Reshaping an antibody against a bacterial amidohydrolase

A phenylalanine on a helix, set among other nonpolar side chains, marks this site on a bacterial amidohydrolase family protein. The binder is an antibody Fv. All structures and outcomes here are computed at the interface, not measured.

Target sequence: MGIAIPTIVKDKVSVADKQFEPFFAAMNELNATIYIHPTGCGAQSPLVNDYQLEWVIGAPLESTFITLQLIKNEIPQKYPNIKFHISHLGGALPFFMT

Starting antibody: VH: EVQLVESGGGLVQPGGSLRLSCAASGFNLRFFDIHWVRQAPGKGLEWVAYIMAIFEEIYYADSVKGRFTISADTSKNTAYLQMNSLRAEDTAVYYCARFVVFDDGFGLYYWGQGTLVTVSS VL: DIQMTQSPSSLSASVGDRVTITCRASQSISNALAWYQQKPGKAPKLLIYSASSLLSGVPSRFSGSRSGTDFTLTISSLQPEDFATYYCQQNLFFPLTFGQGTKVEIK

Folding the sequences together gives this model.
Amino acid sequence: MGIAIPTIVKDKVSVADKQFEPFFAAMNELNATIYIHPTGCGAQSPLVNDYQLEWVIGAPLESTFITLQLIKNEIPQKYPNIKFHISHLGGALPFFMT
Amino acid sequence: EVQLVESGGGLVQPGGSLRLSCAASGFNLRFFDIHWVRQAPGKGLEWVAYIMAIFEEIYYADSVKGRFTISADTSKNTAYLQMNSLRAEDTAVYYCARFVVFDDGFGLYYWGQGTLVTVSS
Amino acid sequence: DIQMTQSPSSLSASVGDRVTITCRASQSISNALAWYQQKPGKAPKLLIYSASSLLSGVPSRFSGSRSGTDFTLTISSLQPEDFATYYCQQNLFFPLTFGQGTKVEIK
């Protein structure tokens, strides 16, 4: 059982934010796989976006940020039944906007 | 047992409005995606809209942007498609559907039986 | 938007024939391609995800493959219950897009 989600929602909020813990709790009960994909927001950096590098550099940065944010908020520790799959372009995630 | 049941289809005049419902059972709609997919009579499938309620994440096909609104009432475990400014080309069977994520990919696995919308000029 | 060009639009075949249906994506979609079967008056049924992964319970005569942006659904030995319309769908980018469909008719 699995679900695909973005790295960032509402234009600015990490999916690792504590307000979304009910989601992770529900997925933990289901022994779910969570696929997390970059959004192409360029990590909201002019150093990426002003040079049109959203998918070359921005996507790997988004993936790195969400990995660290999940660890910082102890999501894998709190919800050990979840399998995380964090990907960028070329992965199994269908939710890019270009 | 996961089930999706569409309702609210019917006959409507061009320029009119209609609201479709997708009643979900067997899962908590708050935590899962809902898609609307339509099929005009004798034609192929067209993806229309997507919502994942917990994240307030919503997308639309270009053909319906500004006219259709997808929403969810998680207390009723029901998704909605509000269709405004209807046109003859919106005539279709409307399905709601949900992804299942497999080991290495996704697909629309759960489907309702569809509800017919006819926009008659 | 990503265009999915599916061919042929229809075909007729005999029971036991090998049937091949193709989809071409207008840009790279990696392996994010699903195949659906739809019978008249029914909702579509998922057959294959991730270009080549067969859903549990789908007969092994169905297979999928990818070469670049070209995707193929093959039915190795057509059965009477395989009369249906088949659709491909890319699911890497929104909006999700379907091919035009291929109607398979039994002679």

Residues are numbered sequentially along each chain, not by an antibody convention.

What happens when heavy-chain M52F, F102M and D103N join light-chain L92N? Predicted binding improves. In CDR-H2, Phe52 keeps methionine's contacts with target Ile3 and Ile5 and also reaches that helical phenylalanine, Phe23. In CDR-H3, Met102 loses a backbone hydrogen bond to target Tyr35, while Asn103 bonds to Tyr35 through its side chain. Light-chain Asn92 only grazes the target. Fuller nonpolar packing at 52 may help, but no substitution is isolated. All four carry forward.

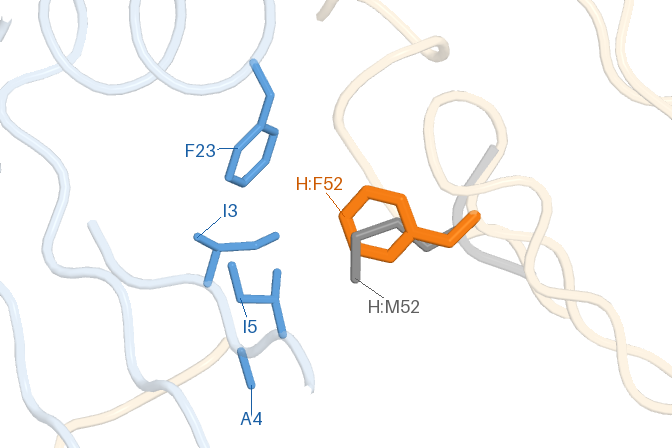
Heavy-chain M52F beside target Ile3, Ile5 and Phe23, with the old side chain gray, the new one orange and target residues blue. In every panel, a dashed line is a polar contact in that particular model; a bond that most other predictions lack is treated as absent in the text.

How does heavy-chain F52G fare? It ranks far lower than the best design so far, with no reliable placement on the target. Glycine removes the ring lying against target Ile3, Ile5 and Phe23, probably leaving a hollow and loosening the loop.

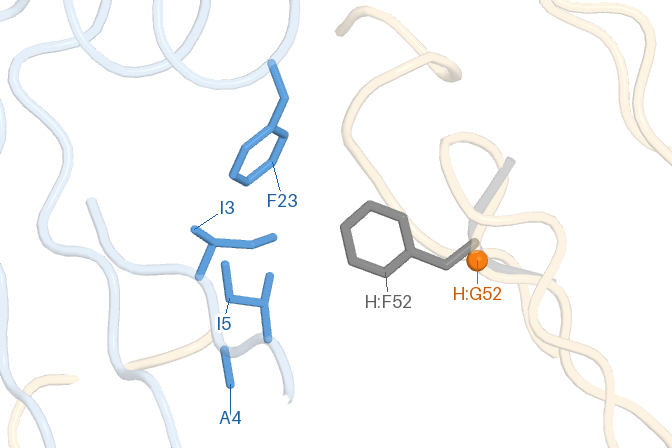
Heavy-chain F52G laid onto the earlier pose, near target Ile3, Ile5 and Phe23.

What about heavy-chain I54L with light-chain F93Y? Predicted binding drops sharply, and no dependable pose emerges. Heavy-chain Ile54 had rested on target Phe23, and light-chain Phe93 on target Met97. Leucine branches differently and tyrosine adds a hydroxyl, so either could upset a close nonpolar fit.

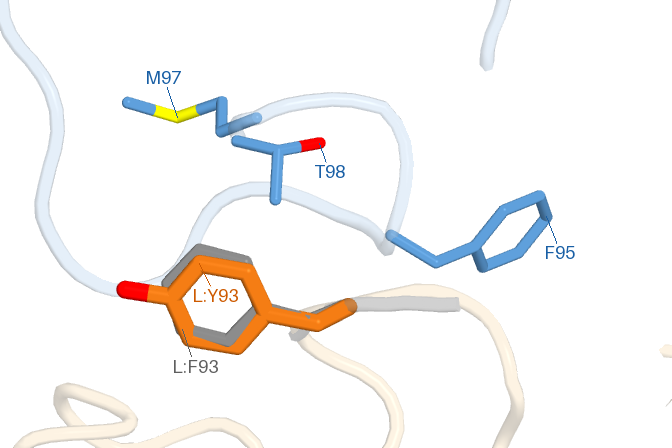
Light-chain F93Y laid onto the earlier pose, near target Phe95, Met97 and Thr98.

What follows from heavy-chain F31A, F32Y, Y50G and F106Y together? The mutant is predicted to bind far worse, and its position is uncertain. In CDR-H1, Phe31 had covered target Pro22, Phe23 and Ala26, and Phe32 target Met1, Ile3, Met27 and Leu30. Heavy-chain Tyr50 met target Phe95, and Phe106 target Leu93 and Pro94. Deleting two rings and making two more polar plausibly spoils this packing, though the blame cannot be divided.

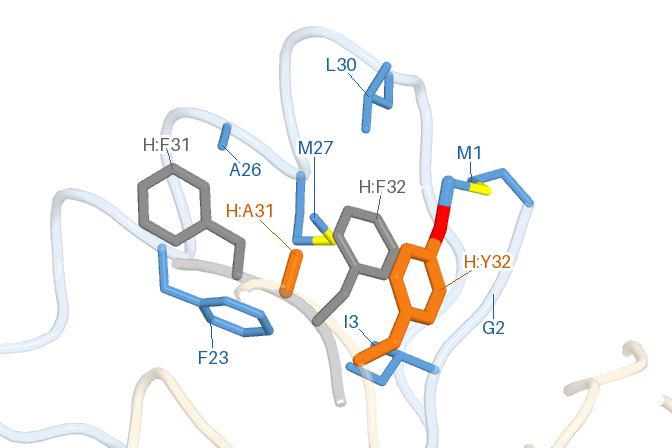
Heavy-chain F32Y and F31A near target Ile3, Phe23, Ala26, Met27 and Leu30.

Does heavy-chain F99L change anything? It is computed to be favorable, and it is kept. Phe99, at the base of CDR-H3, had no consistent target contact, and leucine only brushes target Phe95. So little contact does not explain the gain; perhaps the smaller side chain lets the loop settle.

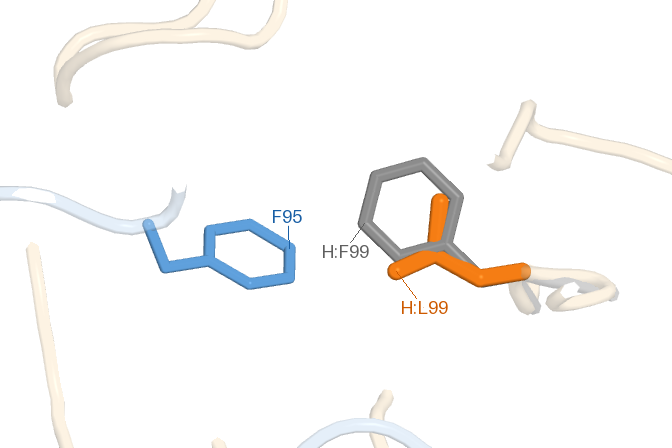
Heavy-chain F99L near target Phe95.

How do heavy-chain F31W and light-chain A32V do? They are predicted to weaken binding greatly. Trp31 keeps the contacts with target Pro22, Phe23 and Ala26 and adds Met27, but the antibody shifts. Light-chain position 32 makes no lasting target contact either way. The larger ring may displace its neighbors, or valine may act indirectly.

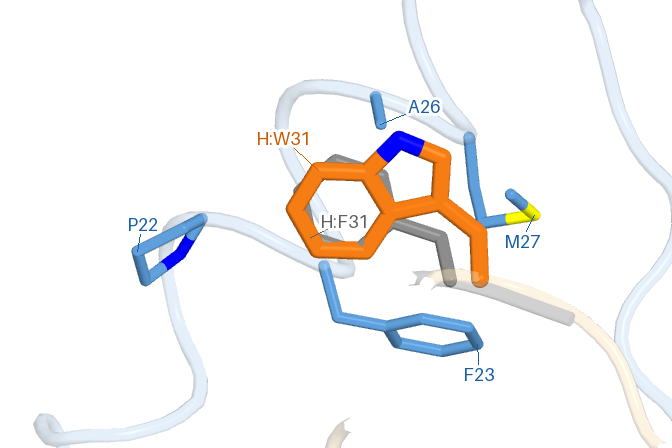
Heavy-chain F31W beside target Pro22, Phe23, Ala26 and Met27.

What comes of heavy-chain R30D and F55L with light-chain S30D and N31V? The mutant ranks far lower and cannot be placed with confidence. Heavy-chain Phe55 had nestled among target Ile5, Val9, Val15, Phe20 and Phe23, a pocket leucine may underfill. Heavy-chain Arg30 and light-chain Ser30 only skimmed the target, and light-chain Asn31 had no regular contact. Position 55 is the natural suspect, although the added negative charges could also matter.

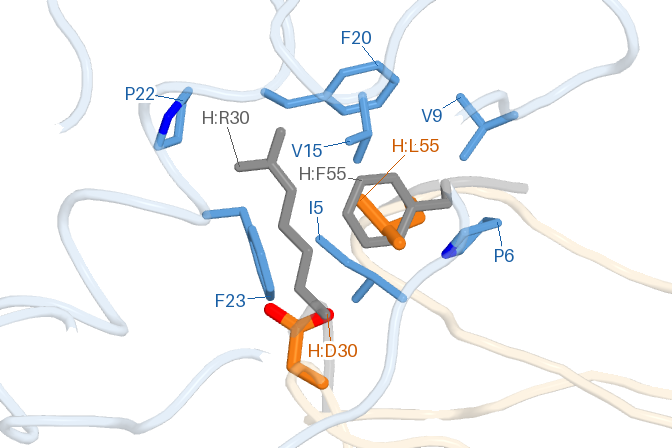
Heavy-chain F55L and R30D near target Ile5, Val9, Val15, Phe20, Pro22 and Phe23.

What if heavy-chain F31Y is paired with light-chain F93Y? Predicted binding is greatly reduced. Tyr31 still lies on target Pro22, Phe23 and Ala26, but the pose moves, and light-chain residue 93 trades target Phe96 for Trp55. Either hydroxyl may be awkward against a nonpolar surface.

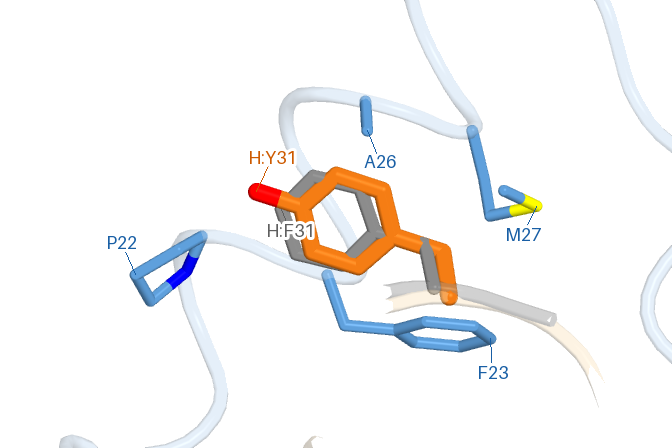
Heavy-chain F31Y beside target Pro22, Phe23, Ala26 and Met27.

Where does light-chain F94W leave the design? Predicted binding is essentially unchanged, and the substitution is not kept. This CDR-L3 phenylalanine had leaned on target Phe95, whereas tryptophan finds no stable partner, suggesting that the contact contributes little.

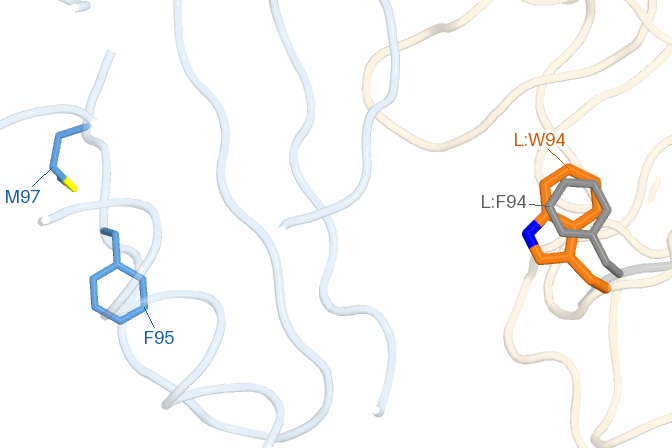
Light-chain F94W near target Phe95 and Met97.

What is the effect of heavy-chain F32A with G105M? The pair is computed to be strongly unfavorable. Alanine gives up the contacts with target Met1, Ile3, Met27 and Leu30, and Met105 loses glycine's light touch on target Ala92. The antibody shifts, and heavy-chain Glu57 loses its hold on target Val9 and Lys10. The emptied nonpolar patch is a likely cause, though replacing glycine could also strain CDR-H3.

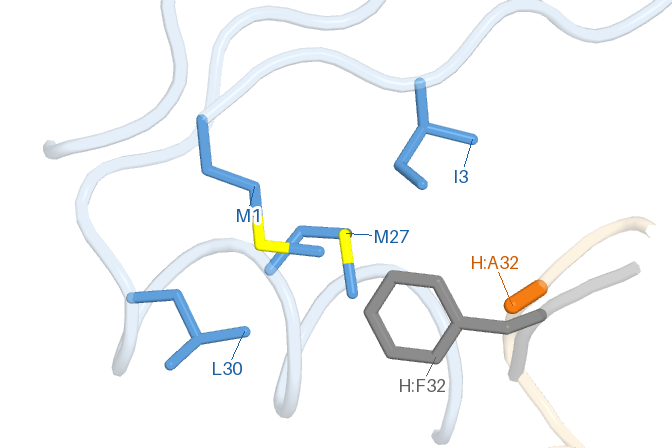
Heavy-chain F32A near target Met1, Ile3, Met27 and Leu30.

How does heavy-chain F106L compare? It ranks about level with the best design so far and is set aside. Leucine meets target Pro94 and Phe96 where phenylalanine met Phe95, and heavy-chain Tyr59 picks up target Thr98. One nonpolar contact seems able to replace another here.

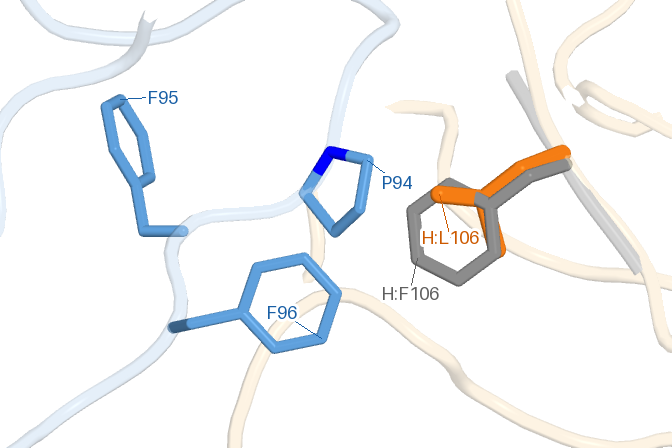
Heavy-chain F106L near target Pro94, Phe95 and Phe96.

And heavy-chain F31Y with light-chain S30M? This mutant is predicted to bind much worse. Tyr31 retains the same helical partners, while light-chain Met30 loses serine's faint contact with target Gly90 and Gly91. Heavy-chain Glu57 again lets go of target Val9 and Lys10. Every replacement of heavy-chain Phe31 has ranked far lower, hinting at a need for a plain phenyl ring, but each came with other substitutions.

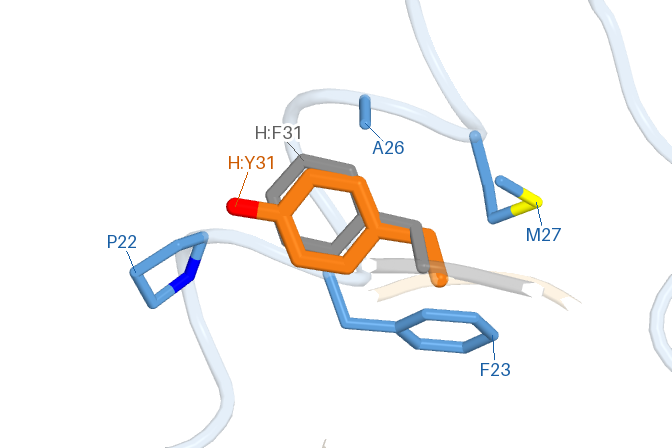
Heavy-chain F31Y near target Pro22, Phe23, Ala26 and Met27.

What does heavy-chain F52P do? It ranks far lower, without a trustworthy pose. Proline is nonpolar but short, and it constrains the backbone. Like glycine, it probably cannot span target Ile3, Ile5 and Phe23 as phenylalanine does.

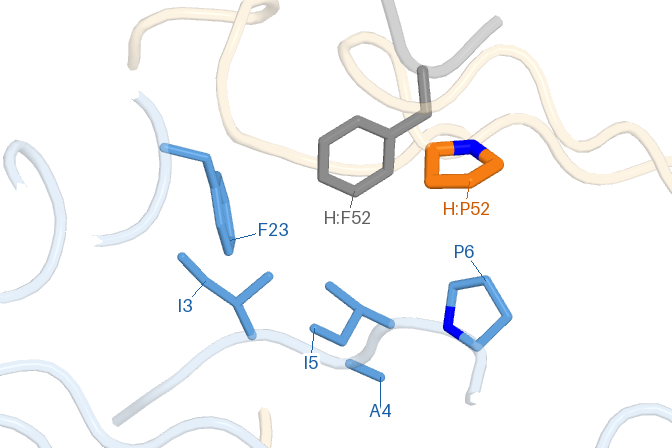
Heavy-chain F52P laid onto the earlier pose, near target Ile3, Ile5 and Phe23.

What happens with heavy-chain N103D and Y109H? They are predicted to strengthen binding, and both carry forward. Asn103 had hydrogen-bonded to target Tyr35. In a shifted pose, the restored aspartate bonds to it through both backbone and side chain and also presses against it. Position 109 has no persistent target contact before or after. A carboxylate suits a tyrosine hydroxyl and may explain the gain, though His109 could contribute indirectly.

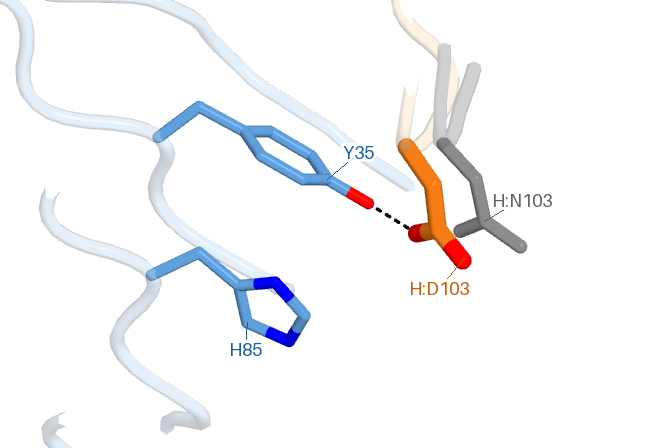
Heavy-chain N103D near target Tyr35 and His85.

How do heavy-chain F55E and E57L fare? Predicted binding falls steeply, and the antibody adopts a different pose. Glu55 leaves the nonpolar pocket and just grazes target Lys10. Leu57 takes over target Ile5, Val15, Phe20 and Phe23, giving up glutamate's contact with target Val9 and hydrogen bond to the Lys10 backbone. The pocket appears to reject charge and recruit a nonpolar substitute.

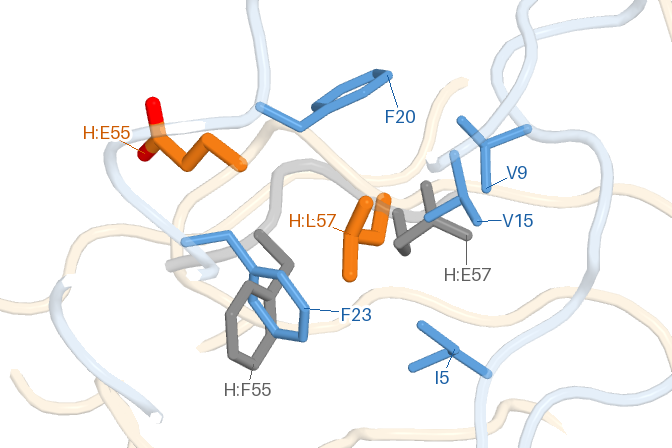
Heavy-chain F55E and E57L near target Ile5, Val9, Val15, Phe20 and Phe23, with the old binder laid onto the new pose.

The best design overall carries heavy-chain M52F, F99L, F102M and Y109H with light-chain L92N. It ranks far higher than the start, and its interface is predicted with confidence.

Final antibody: VH: EVQLVESGGGLVQPGGSLRLSCAASGFNLRFFDIHWVRQAPGKGLEWVAYIFAIFEEIYYADSVKGRFTISADTSKNTAYLQMNSLRAEDTAVYYCARLVVMDDGFGLHYWGQGTLVTVSS VL: DIQMTQSPSSLSASVGDRVTITCRASQSISNALAWYQQKPGKAPKLLIYSASSLLSGVPSRFSGSRSGTDFTLTISSLQPEDFATYYCQQNNFFPLTFGQGTKVEIK

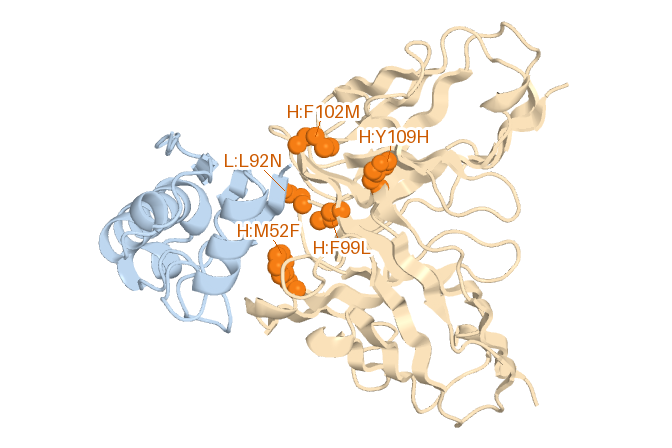
The final complex, with the target pale blue, the antibody pale orange and side chains that differ from the start as orange spheres.

So what does this target want? The predictions favor a nonpolar heavy-chain cluster around target Phe23: phenylalanine at 31 on the helix, at 32 against Ile3, Met27 and Leu30, at 52 across Ile3 and Ile5, and at 55 beside Val9, Val15 and Phe20, supported by Ile54. At the edges they favor heavy-chain Glu56 and Glu57 at target Lys10, and Val101 and Asp103 at target Tyr35. Leucine is preferred to phenylalanine at heavy-chain 99, while heavy-chain 106 and light-chain 94 tolerate the nonpolar swaps tried. The predictions argue most directly against glycine or proline at heavy-chain 52. On evidence from combined substitutions, they also disfavor shrinking or enlarging the other core rings, or giving them a hydroxyl or a charge.